Target, C-type lectin-1 of Heligmosomoides polygyrus: MMHGTLTAVVVIVSLLSDLGSGNECWYVFRGHAYKVFENKKVTFDEAEKACKEKYGHLASIHSKEENDFIYGLAKKSLPKVSHDDLCWIGLWKSSKGWTWTDGSSVNYTNWAPGEPNNVQNAEYCTQLYNVDTFKSPMNWNDYDCTRKMSGYVCKI

Starting antibody Fv: VH: QVQLQESGPGLVKPSETLSLTCTVSGFTLNYYYVSWIRQPPGKGLEWIGYINTDGDTNFHSPLKSRVTISVDTSKNQFSLKLSSVTAADTAVYYCAKTFFLPLTPTTLIGVSDYWGQGTLVTVSS VL: DIQMTQSPSSLSASVGDRVTITCRASENIDNALAWYQQKQGKAPKLLLYADGNLFDGVPSRFSGSGSGTDYTLTISSLQPEDFATYFCQHIGRYNRTFGQGTKLEIK

Antibody residues carry the prefix H: (heavy chain) or L: (light chain) and are numbered sequentially along each chain; target residues have no prefix. The site comprises a charged helix (Asp45, Glu46, Glu48, Lys49, Lys52), the strand aromatics Trp92 and Tyr124, and loops around Gln120 and Thr146. All structures, and the effect of each mutation on binding, are computed rather than measured. Each variant is built on the best design so far, called the template.

## Variant 1: H:Phe99His and L:Arg93Phe

Against the target, the H:Phe99His, L:Arg93Phe form is predicted to perform better than the starting design. In CDR-H3, H:Phe99 has no stable contact, whereas histidine hydrogen-bonds to the Asn121 backbone. In CDR-L3, L:Arg93 hydrogen-bonds to Thr43 and forms salt bridges with Asp45 and Glu46; phenylalanine trades these for packing against Thr146. Elsewhere, H:Tyr31 gains contact with Asp144, and new hydrogen bonds join H:Tyr33 to Thr146 and L:Tyr94 to Glu46, perhaps offsetting the lost charge pairs. Neither mutation can be credited alone, and both enter the template.

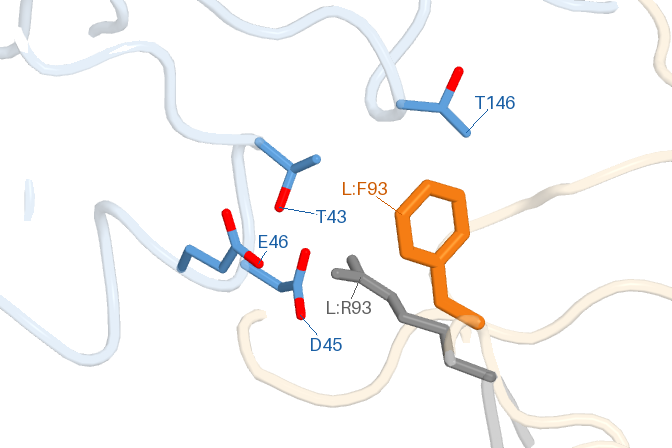
L:Arg93Phe beside Thr43, Asp45, Glu46 and Thr146, with the old side chain gray, the new one orange and target residues blue. Here and below, any dashes link polar atoms that lie close in one sampled model; the description keeps to bonds found in a majority of the models.

## Variant 2: H:Phe100His

H:Phe100His makes no appreciable difference to predicted complex formation. Both rings rest against Thr146, suggesting that this CDR-H3 contact tolerates a more polar aromatic. The template keeps phenylalanine.

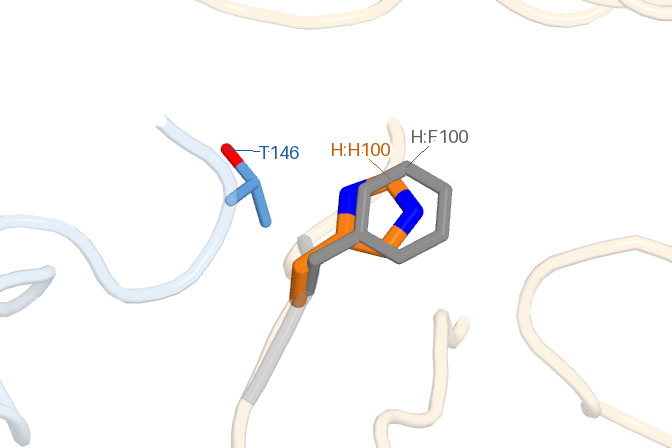
H:Phe100His beside Thr146.

## Variant 3: H:Tyr31Phe

For the binder carrying H:Tyr31Phe, modelled association is on par with the template. Without its hydroxyl, this CDR-H1 ring contacts Val119 and Gln120 instead of Asp144, apparently an even exchange. Tyrosine is retained.

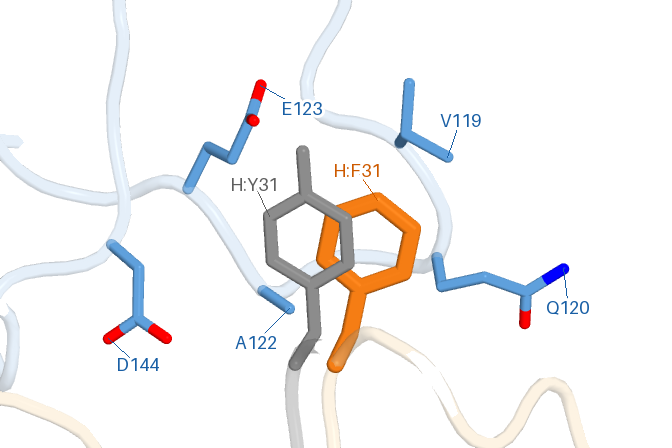
H:Tyr31Phe with Val119, Gln120, Ala122, Glu123 and Asp144.

## Variant 4: H:Pro102Val

The H:Pro102Val form is predicted to perform far worse than the template. The CDR-H3 proline nestles against Trp92, Tyr124 and Cys145, while the valine variant cannot be placed reliably on the target. Proline probably supplies both a compact ring suited to aromatic surfaces and a backbone restraint that valine lacks. The mutation is dropped.

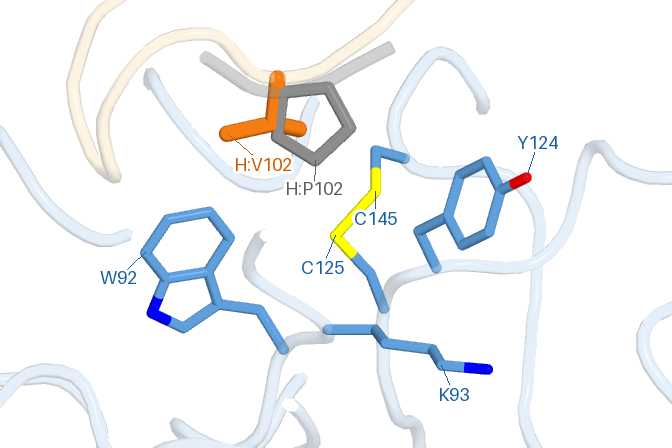
H:Pro102Val with Trp92, Tyr124, Cys145 and neighboring target residues.

## Variant 5: L:Phe93Leu

The computed consequence of L:Phe93Leu for complex formation is a loss. Leucine only grazes Thr146, where phenylalanine packs, and the neighboring L:Tyr94 loses its hydrogen bond to Glu46. Hydrophobicity alone seems insufficient, and the larger, flat ring may also help position its neighbor. Phenylalanine stays.

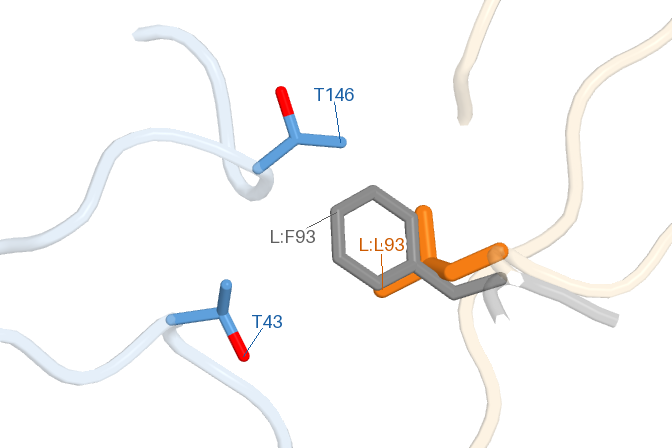
L:Phe93Leu beside Thr43 and Thr146.

## Variant 6: H:Asn58Lys

With H:Asn58Lys, predicted association is favored over that of the template. The CDR-H2 asparagine makes no persistent contact, and lysine brings a positive charge near Lys148, which would ordinarily be unfavorable. These local contacts do not explain the gain, although a new hydrogen bond from L:Tyr94 to Asp45 may contribute. The mutation is carried forward.

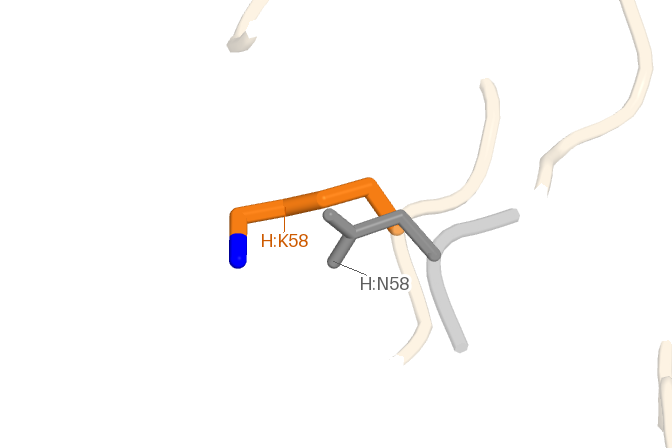
H:Asn58Lys, with no target residue close enough to be drawn.

## Variant 7: H:Leu29Ser

Against the target, the H:Leu29Ser form is expected to outperform the template. Leucine at this CDR-H1 position does not consistently touch the target, whereas serine lies against Gln120, and H:Tyr31 gains a hydrogen bond to Thr146. The smaller side chain may let the loop settle more closely onto the site. Serine joins the template.

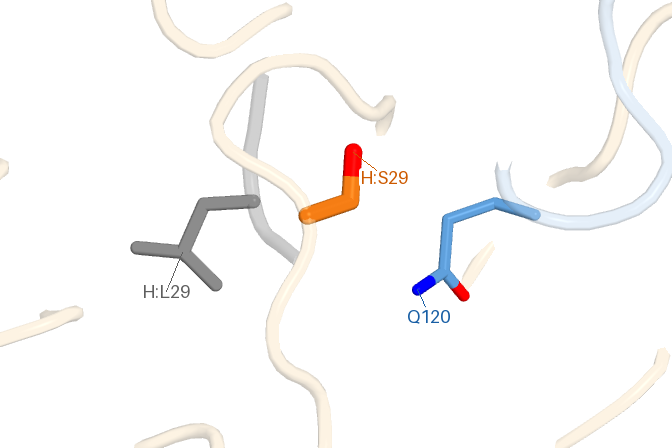
H:Leu29Ser beside Gln120, with the previous binder superposed on the new pose.

## Variant 8: H:Phe100Leu and H:Leu108Asn

Together, H:Phe100Leu and H:Leu108Asn bring a large predicted loss in complex formation. In the template, both CDR-H3 residues contact Thr146, and H:Leu108 also meets Asp45. The variant yields no dependable pose. Removing a ring and making a nonpolar side chain polar may disrupt the packing around Thr146, but the two effects cannot be separated. Neither mutation is kept.

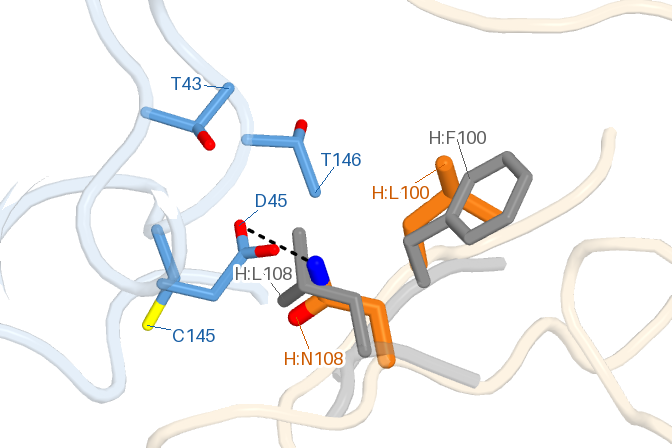
H:Phe100Leu and H:Leu108Asn with Thr43, Asp45, Cys145 and Thr146.

## Variant 9: H:Tyr33Leu and L:Tyr94Phe

For the binder carrying H:Tyr33Leu and L:Tyr94Phe, computed association is strongly disfavored relative to the template. Each tyrosine combines packing with hydrogen bonding, H:Tyr33 (CDR-H1) at Thr146 and L:Tyr94 (CDR-L3) at Asp45 and Glu46. The variant's placement is too uncertain to assign contacts, but neither replacement has a hydroxyl, so lost hydrogen bonds at either position are a plausible cause. Both tyrosines remain.

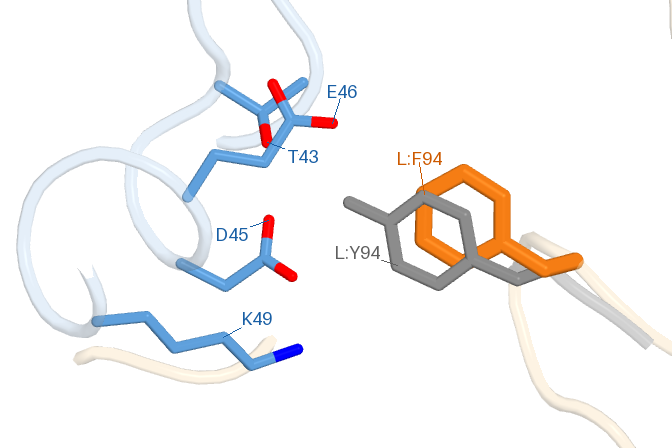
L:Tyr94Phe with Thr43, Asp45, Glu46 and Lys49, the variant superposed on the template's pose.

## Variant 10: H:Pro105Leu

The H:Pro105Leu form is modelled as performing far worse than the template. This CDR-H3 proline sits against Glu48, Trp92 and Thr101, and with leucine no well-defined complex emerges. The longer side chain may fit poorly, or the loop may need proline's rigidity. The template is unchanged.

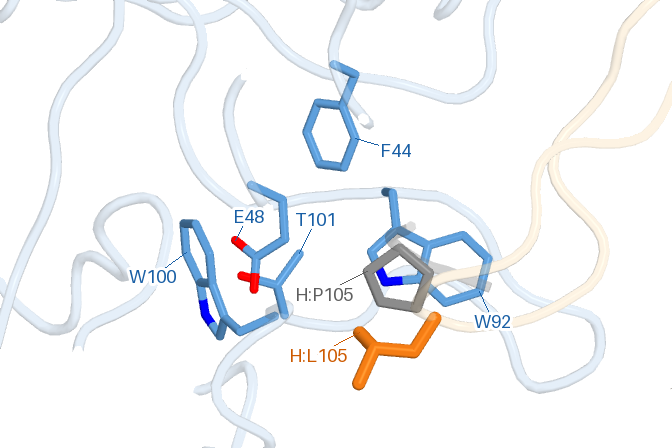
H:Pro105Leu with Phe44, Glu48, Trp92, Trp100 and Thr101.

## Variant 11: H:Asp56Trp and L:Tyr94Lys

The predicted effect of H:Asp56Trp with L:Tyr94Lys on complex formation is a large loss. In CDR-H2, tryptophan packs against Lys148, which aspartate only brushes. L:Lys94, despite its complementary charge, keeps none of the tyrosine's contacts with Asp45 and Glu46. Their loss is a likely cause, though a penalty from tryptophan cannot be excluded. Both mutations are discarded.

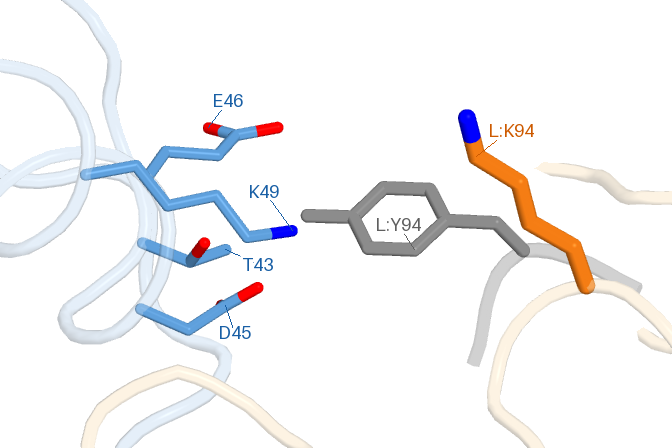
L:Tyr94Lys with Thr43, Asp45, Glu46 and Lys49.

## Variant 12: H:Leu101Ser and H:Thr106Ser

With H:Leu101Ser and H:Thr106Ser in CDR-H3, modelled association is much less favorable than for the template. H:Ser101 contacts Tyr124 more fully than leucine does. However, H:Thr106 packs against Glu48 and Lys49, whereas serine merely skims Asp45, Glu48 and Lys52. The threonine methyl group may help seat the loop on the helix, although this pairing does not isolate it. Neither serine is adopted.

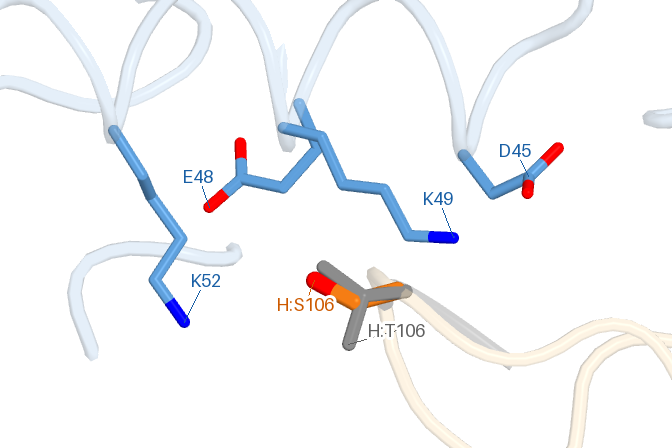
H:Thr106Ser with Asp45, Glu48, Lys49 and Lys52.

## Variant 13: H:Asp54Asn

Against the target, the H:Asp54Asn form is predicted to perform on a par with the template. The CDR-H2 aspartate forms a salt bridge with Arg147 but also lies near the like-charged Asp84, while asparagine makes only marginal contact with either. The lost attraction and relieved repulsion may roughly cancel. Aspartate is retained.

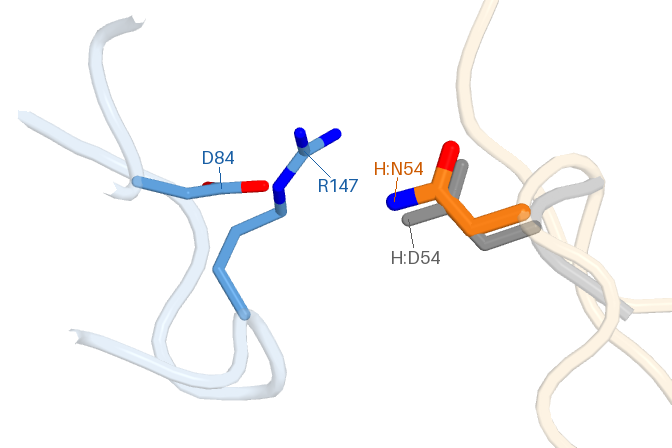
H:Asp54Asn beside Asp84 and Arg147.

## Variant 14: H:His99Phe and H:Thr106Asp

Combining H:His99Phe and H:Thr106Asp in CDR-H3 gives a large computed loss in complex formation. Phenylalanine keeps the histidine's contact with Ala122 and also packs against Asn121 and Tyr124, but loses the backbone hydrogen bond. Aspartate retains contact with Lys49 and forms a salt bridge with Lys52, but leaves Glu48. CDR-L3 also loosens: L:Phe93 leaves Thr146, and L:Tyr94 loses its hydrogen bond to Asp45 and its packing against Glu46. These losses appear to outweigh the new contacts, and either mutation could be responsible. Neither is kept.

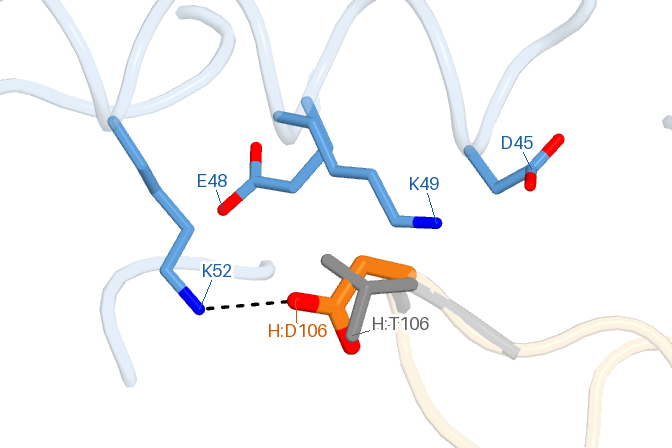
H:Thr106Asp with Asp45, Glu48, Lys49 and Lys52.

## Final design and target preferences

The best design carries H:Leu29Ser, H:Asn58Lys, H:Phe99His and L:Arg93Phe. It is predicted to bind far better than the starting design, with a confidently modelled interface.

Final sequence: VH: QVQLQESGPGLVKPSETLSLTCTVSGFTSNYYYVSWIRQPPGKGLEWIGYINTDGDTKFHSPLKSRVTISVDTSKNQFSLKLSSVTAADTAVYYCAKTHFLPLTPTTLIGVSDYWGQGTLVTVSS VL: DIQMTQSPSSLSASVGDRVTITCRASENIDNALAWYQQKQGKAPKLLLYADGNLFDGVPSRFSGSGSGTDYTLTISSLQPEDFATYFCQHIGFYNRTFGQGTKLEIK

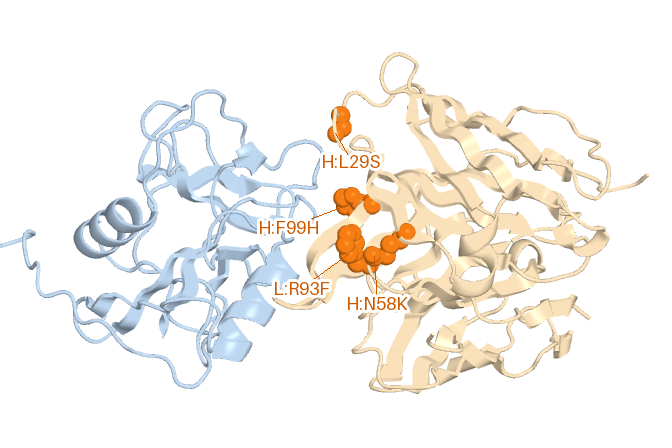
The final complex, with the target pale blue, the binder pale orange and side chains that differ from the start as orange spheres.

The predictions favor prolines at H:102 and H:105 against the surface around Trp92, and phenylalanine over leucine at L:93 beside Thr146. They also favor a small serine at H:29 near Gln120 and, for unclear reasons, lysine at H:58. Paired mutations suggest, less firmly, hydrogen-bonding tyrosines at H:33 and L:94, histidine at H:99 for the Asn121 backbone, threonine at H:106 against the helix, and a ring at H:100 with nonpolar leucine at H:108 around Thr146. Phenylalanine at H:31, asparagine at H:54 and histidine at H:100 are tolerated without benefit.

The predictions argue against replacing either proline, thinning the packing around Thr146, or giving up the tyrosine hydrogen bonds to Asp45 and Glu46. Charge matching alone is a poor guide at this site, where the favored designs rely mainly on close packing and hydrogen bonds from neutral side chains.